Q: The target is the ascorbate-specific PTS system EIIA component from Bacillota.

Target sequence: MNNIIEDRNVAVNISAKDWREAIREAGALLVQSGCIDLAYIERMINAVEELGPYMVILPGLALAHAAPGPDVYKDAISLATLREPVKFNSAENDPVRVVLCLSCKDRESHIASLRRVATLLMEEDMVERLANAKTKEEILNLLQSE

Starting binder: MSERQEAILDFFLEIVELLEEHREELKKLPVKERRKAMKKMFEEQLEGMKEVFNSPEDQEIIDRYYNIFYIALMDPEELEAALEQ

Folding the sequences together gives this model.
């Protein structure tokens, strides 16, 4: 298993007019693939409204997630790149160009997923390379780091 | 990934596990105070790491991992509790 993100969970150059829409689009990939319910997306949006843009963890990148619950069916990661950068109101990391959405059934899989995401994102210029990709194939090739 | 990057990554994962061990005590605090306490504990552990990994290159790696692993402090159960208030 060489890819942490499945082909069907990748969307390139999507249109989103604000941060709520960006989260909805990335989460929709996981809904369509049977990994989460729509309620999970609303919980992620509500978390940002209550806690602020905590999920904007690197310049240009948001890592959206919410608590495990009955609305999470499978551990999964989706990736969406944005046609136009979107502001999440992060003081240091706006605007966002790449949104990852993470769903985890439990705490151990959450920690394991964070390890894999951290390994990917520590590659040189990875966020910029993902944001500049023009095709899904380019994204998938970047995700196959060996 | 360099041996240095792997060592720093493993250190961060150990910090996250340590915070998990203290979760029940932290849950006795209101959400805002809990987040501050978790961040303080995280920072205290990082000070120890910075004594070992003290080069400018180490600091850059630490800063990038810090941002990634800070989200692990946002325990999913805490997010739900904050939303219910």
């Amino acid at each position: 298993m060489n890819n942490i993100i499945e082909d069907r969970n990748v969307a390139v150059n999507i249109s989103a007019k604000d941060w709520r829409e960006a989260i909805r689009e990335a989460g929709a990939l996981l809904v369509q693939s049977g990994c989460i319910d729509l309620a999970y997306i609303e919980r992620m949006i509500n978390a940002v409204e209550e806690l602020g843009p905590y999920m904007v963890i690197l310049p240009g990148l948001a890592l959206a997630h919410a608590a495990p619950g009955p609305d999470v069916y499978k551990d999964a990661i989706s990736l969406a790149t944005l046609r136009e950068p979107v502001k999440f109101n992060s003081a240091e990391n706006d605007p966002v160009r790449v949104v990852l959405c993470l769903s985890c059934k439990d705490r151990e899989s959450h920690i394991a997923s964070l390890r894999r995401v951290a390994t990917l994102l520590m590659e040189e210029d990875m966020v910029e390379r993902l944001a500049n990709a023009k095709t899904k194939e380019e994204i998938l090739n970047l995700l196959q780091s060996e | 990934m360099s041996e240095r990057q792997e060592a720093i990554l493993d250190f961060f994962l150990e910090i996250v596990e340590l915070l998990e061990e203290h979760r029940e005590e932290l849950k006795k605090l209101p959400v805002k105070e809990r987040r501050k306490a978790m961040k303080k504990m995280f920072e205290e552990q990082l000070e120890g790491m910075k004594e070992v990994f003290n080069s400018p290159e180490d600091q850059e790696i630490i800063d990038r991992y810090y941002n990634i692993f800070y989200i692990a402090l946002m325990d999913p159960e805490e997010l739900e509790a904050a939303l219910e208030q």

A: All structures and effects on binding here come from computation, not experiment.

Q: What do the binder swaps V16M, F69H and P76N do?

A: Together they are predicted to be deleterious. The original side chains rest against the target's Ile111, Ala118 and Ala67/Pro68, respectively. The variant cannot be placed reliably, so its contacts and the swap responsible are unknown.

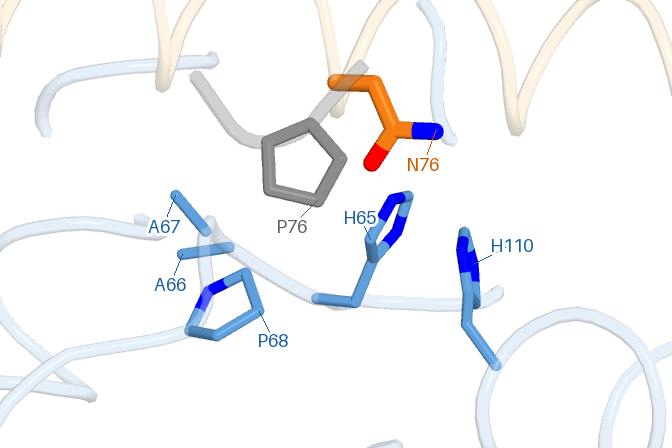
P76N on the earlier pose near target Ala67 and Pro68, with the old side chain gray, the new orange and target residues blue. Here and below, any dashes link polar atoms that lie close in one sampled model; the text counts only contacts that most of the models share.

Q: And V16A with E20Y?

A: Predicted binding is stronger, making this the current lead. Ala16 still touches target Ile111. Tyr20 gives up glutamate's salt bridge to target Arg107, but lies against Arg107, His110 and Ile111 and hydrogen-bonds to His110. The ring's broader contact may help, though neither swap is isolated.

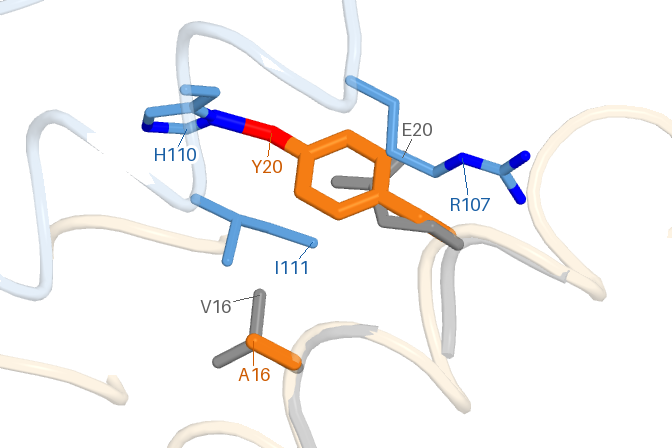
E20Y and V16A by target Arg107, His110 and Ile111, with the old binder overlaid on the new pose.

Q: What about adding L13V, G48K and N67A?

A: The set is predicted to be beneficial and is carried forward. Val13 keeps leucine's contact with target Arg115, position 48 stays off the interface, and Ala67 only grazes target Ile57, where asparagine packed. These contacts do not explain the gain.

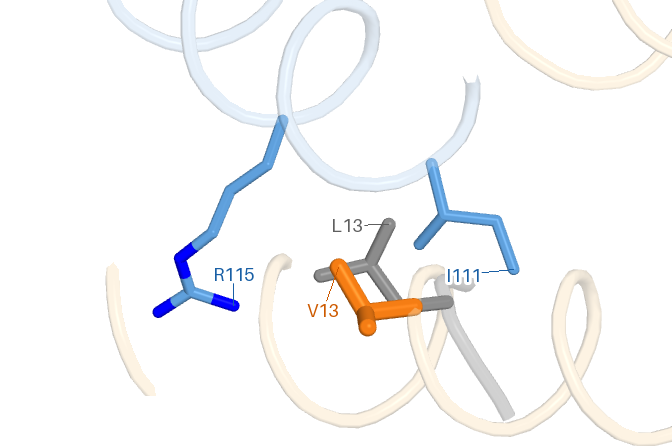
L13V beside target Ile111 and Arg115.

Q: How do D10E and E80K fare?

A: Predicted binding weakens. Position 10 keeps its salt bridge to target Arg115, and position 80 still meets target Leu51. The cost may lie elsewhere: binder Tyr20 packs less with target His110, and Met74 loses a backbone hydrogen bond to target His65.

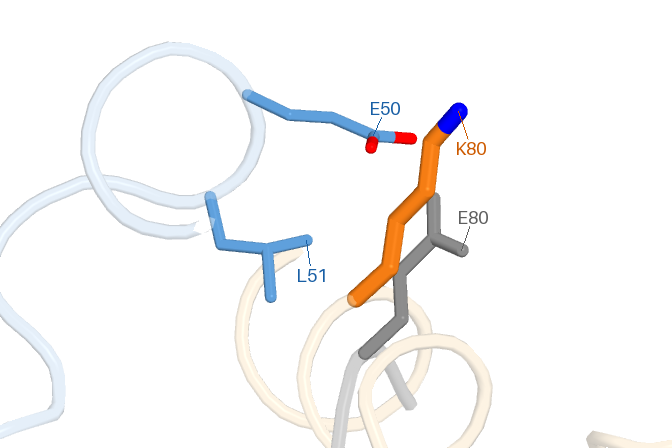
E80K near target Glu50 and Leu51.

Q: What of Q5E, I71P and P76K?

A: They are predicted to be deleterious. Position 5 still just brushes target Met122. Lys76 trades proline's contacts with target Ala47 and Tyr54 for hydrogen bonds to Ala66 and His110. Pro71 stays against target Ile57 but loses the backbone hydrogen bond to target His65. Proline lacks an amide hydrogen and may strain helix 3.

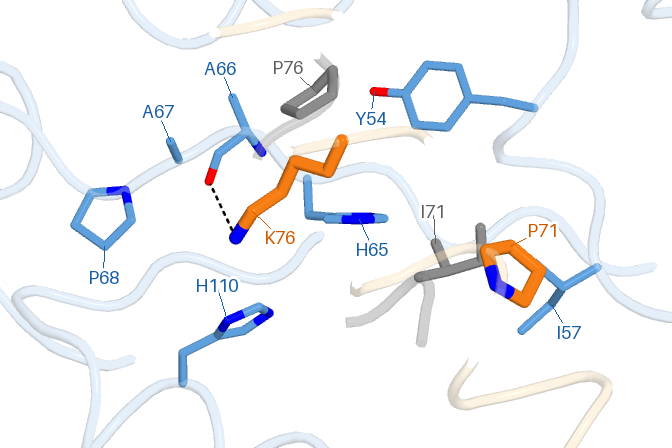
P76K and I71P near target Ile57, His65, Ala66 and His110.

Q: And A72K, D75L and P76L?

A: Predicted binding is much weaker. In the current lead, Ala72 touches target Leu114, Asp75 touches Ala67, and Pro76 touches Ala47, Tyr54 and Ala66. No dependable binding arrangement emerges for the variant, though a long, charged lysine plausibly fits poorly beside Leu114.

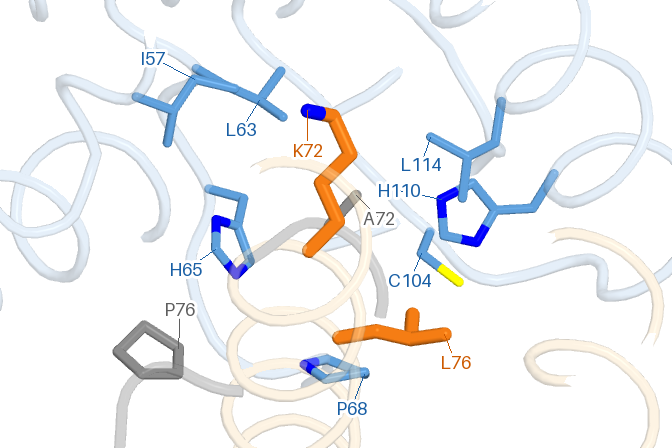
P76L and A72K on the earlier pose, near target His65, His110 and Leu114.

Q: What happens with D10Y and Y20R?

A: The pair is predicted to be neutral, so the current lead stays. Tyr10 forfeits the salt bridge to target Arg115. Arg20 leaves target His110 but lies along Arg107, Glu108 and Ile111. Neither original residue seems indispensable, although opposing effects could cancel.

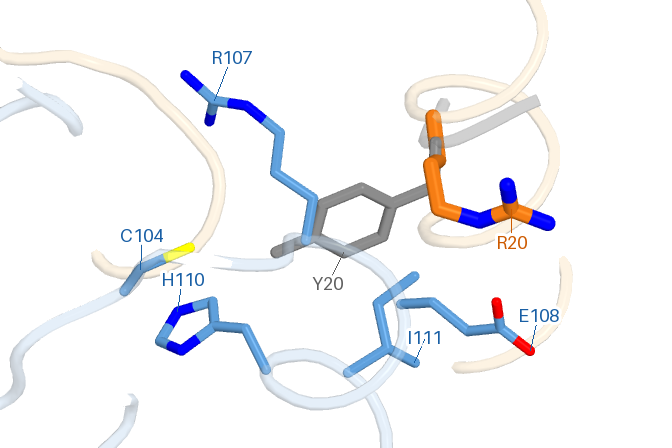
Y20R among target Arg107, Glu108, His110 and Ile111.

Q: How about L9V, Y20L and D75E?

A: These are predicted to be strongly deleterious. They alter residues contacting the target's Arg115, its Arg107/His110/Ile111 patch and its Ala67, respectively. Valine has less reach and leucine cannot make tyrosine's hydrogen bond, but the variant's placement is too uncertain to assign blame.

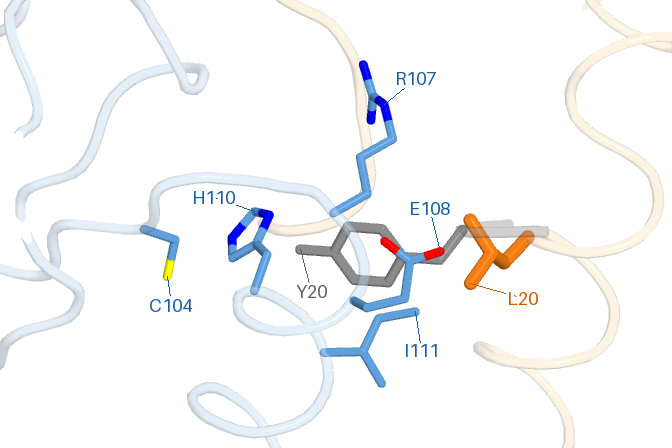
Y20L near target Arg107, His110 and Ile111.

Q: And E6M, E17M and I68L?

A: Predicted binding falls sharply. Beforehand, Glu6 skims target Arg115, Glu17 touches Ile111, and Ile68 nestles among Ile57, Ala118 and Leu121. The new contacts cannot be trusted. Altered shape at 68 or lost negative charge near the target's arginines could matter.

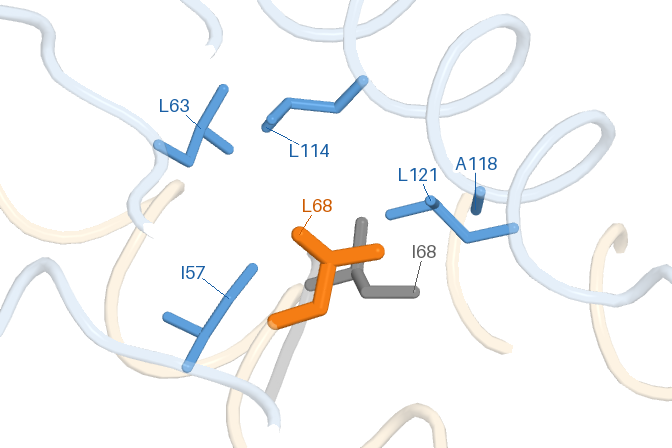
I68L among target Ile57, Leu114, Ala118 and Leu121.

Q: What do R64N, A72I, E80D and L83V give?

A: Much weaker predicted binding. Asn64 keeps target Met122 and adds Leu58, while Ile72 keeps Leu114 and adds His110. Asp80 loses target Leu51, and position 83 remains out of contact. Binder Met74 also loses its backbone hydrogen bond to target His65, perhaps because the bulkier Ile72 displaces the helix end.

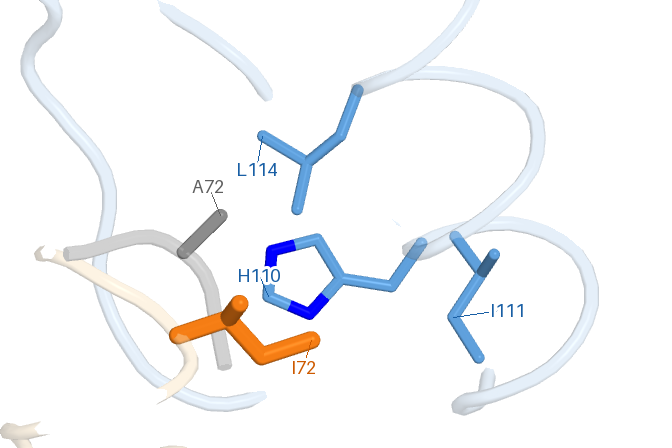
A72I by target His110, Ile111 and Leu114, with the old binder overlaid on the new pose.

Q: What about E43N, N54P, E60R and Y65H?

A: They are predicted to be beneficial and join the current lead. Only position 65 contacts the target consistently. Histidine retains tyrosine's packing against target Ala118 and Met122 and adds hydrogen bonds to the backbone of Ala118 and Leu121. Binder Met1 and Gln5 also settle against Met122. The smaller polar ring is a plausible cause, though it is not tested alone.

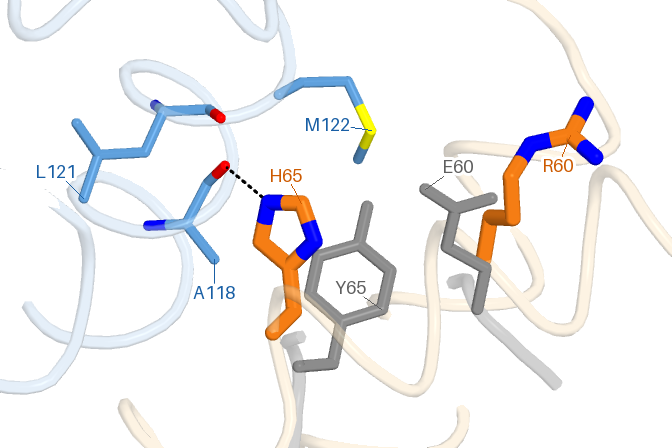
Y65H and E60R, with target Ala118, Leu121 and Met122.

Q: And A16H alone?

A: Predicted binding is much stronger, and the swap is kept. Histidine touches target Ile111 as alanine does, but the binder shifts. Its Glu17 gains a salt bridge to target Arg107, Ile68 reaches Leu114 and Ile71 reaches Met55, while Tyr20 loses its hydrogen bond to His110 and contact with Ile111. The benefit probably comes from this reseating.

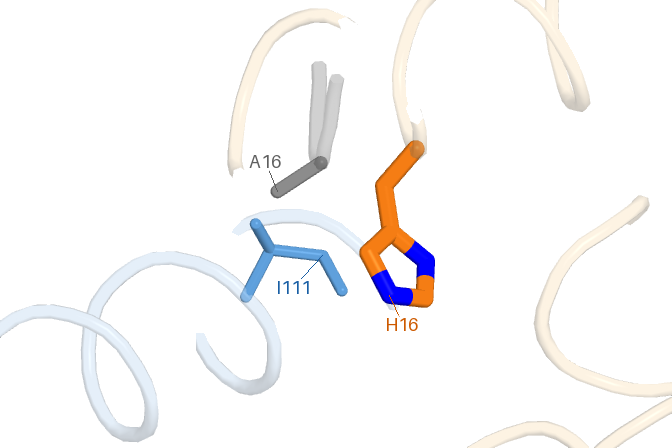
A16H beside target Ile111.

Q: How do P76K and L83Q fare?

A: The prediction is strongly deleterious. Lys76 loses proline's contact with target Leu51, and position 83 makes no lasting contact either way. Binder Asp75 also leaves Leu51, and Glu78 loses its hydrogen bond to target His65. Proline may help set the start of helix 4.

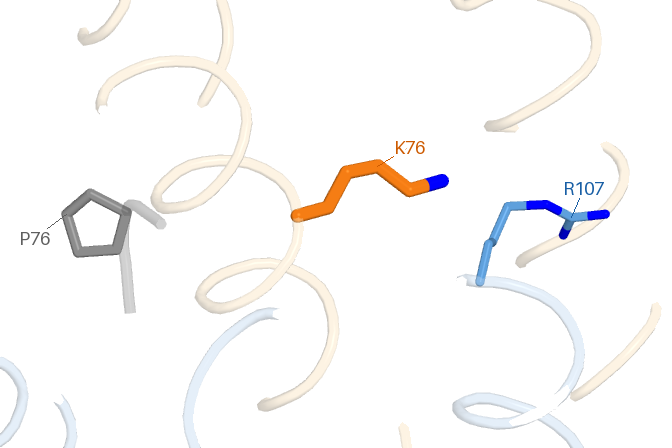
P76K with target Arg107, the old binder overlaid on the new pose.

Q: What about M1S, L19F and P76K?

A: Again, predicted binding is far weaker. Ser1 loses methionine's contacts with target Thr119 and Met122, and position 19 stays off the interface. Lys76 exchanges target Leu51 for a salt bridge to Glu50, which apparently cannot compensate. Binder Glu78 also loses its hydrogen bond to target His110.

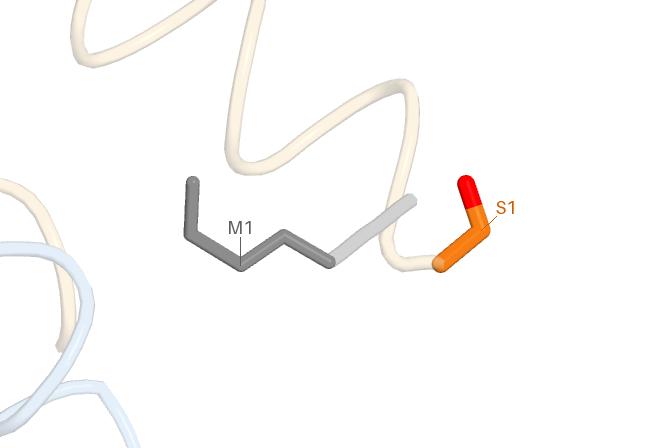
M1S, with the old binder overlaid on the new pose and no target residue near enough to draw.

Q: And E17W with A82W?

A: Predicted binding is essentially unchanged, and neither is kept. Trp17 exchanges the salt bridge to target Arg107 for contact with Glu108 and Ile111. Where alanine hardly reaches Arg107, Trp82 covers target Pro68, Asp106, Arg107 and His110. Binder Glu77 loses its salt bridge to target Arg43, so lost charge pairs may offset the added packing.

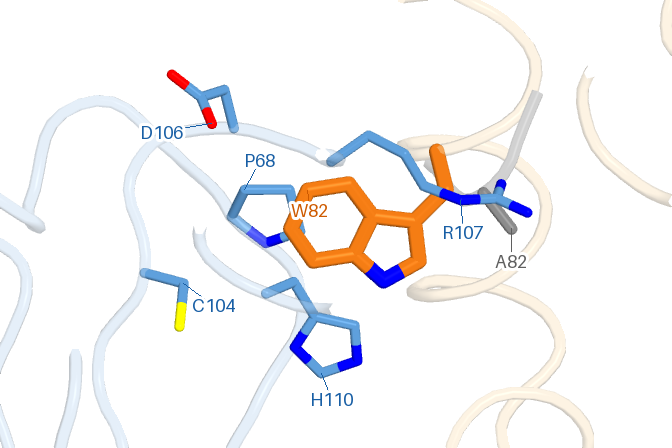
A82W against target Pro68, Asp106, Arg107 and His110.

Q: What do L9A, I71V and E78R do?

A: They are predicted to be highly deleterious. Ala9 keeps target Arg115 but loses Ala118, Thr119 and Met122. Val71 keeps target Tyr54 and Ile57 but loses Met55 and His65. Arg78 stays against target His65 and His110 without glutamate's hydrogen bonds to them. Any of these losses could contribute.

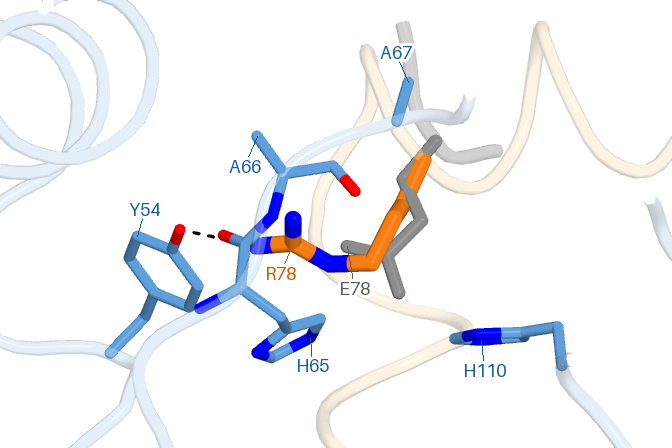
E78R near target His65, Ala67 and His110.

Q: Which design is best overall?

A: The one reached with A16H, whose predicted binding is far stronger than the start's, with a confidently modelled interface. It carries L13V, V16H, E20Y, E43N, G48K, N54P, E60R, Y65H and N67A.

Final sequence: MSERQEAILDFFVEIHELLYEHREELKKLPVKERRKAMKKMFNEQLEKMKEVFPSPEDQRIIDRHYAIFYIALMDPEELEAALEQ

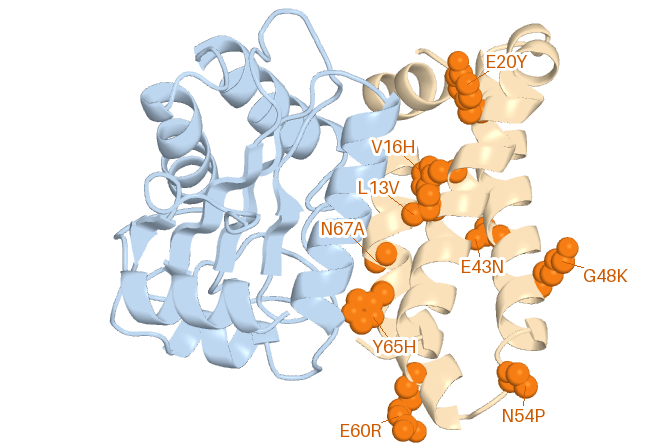
The final complex, with the target pale blue, the binder pale orange and side chains differing from the start as orange spheres.

Q: What does this target want from a binder?

A: The predictions favor substantial nonpolar side chains on its hydrophobic surface: binder Met1, Leu9 and Phe69 along the target helix from Leu114 to Met122, and Ile68 and Ile71 against Ile57 and its surroundings. They favor histidine at binder 16, beside target Ile111, the only benefit isolated to one swap. Histidine also appears to suit binder 65, where it hydrogen-bonds to the target's backbone.

Acidic binder residues complement the polar sites: Glu6 and Asp10 for target Arg115, Glu17 for Arg107, Glu77 for Arg43, and Glu78 for His65 and His110. Binder positions 10, 17 and 20 seem to tolerate some change.

The predictions disfavor replacing binder Pro76, enlarging Ala72, shrinking Leu9, changing Ile71 or reversing Glu78's charge, though each warning rests on combined swaps. Extra contacts alone do not ensure stronger predicted binding.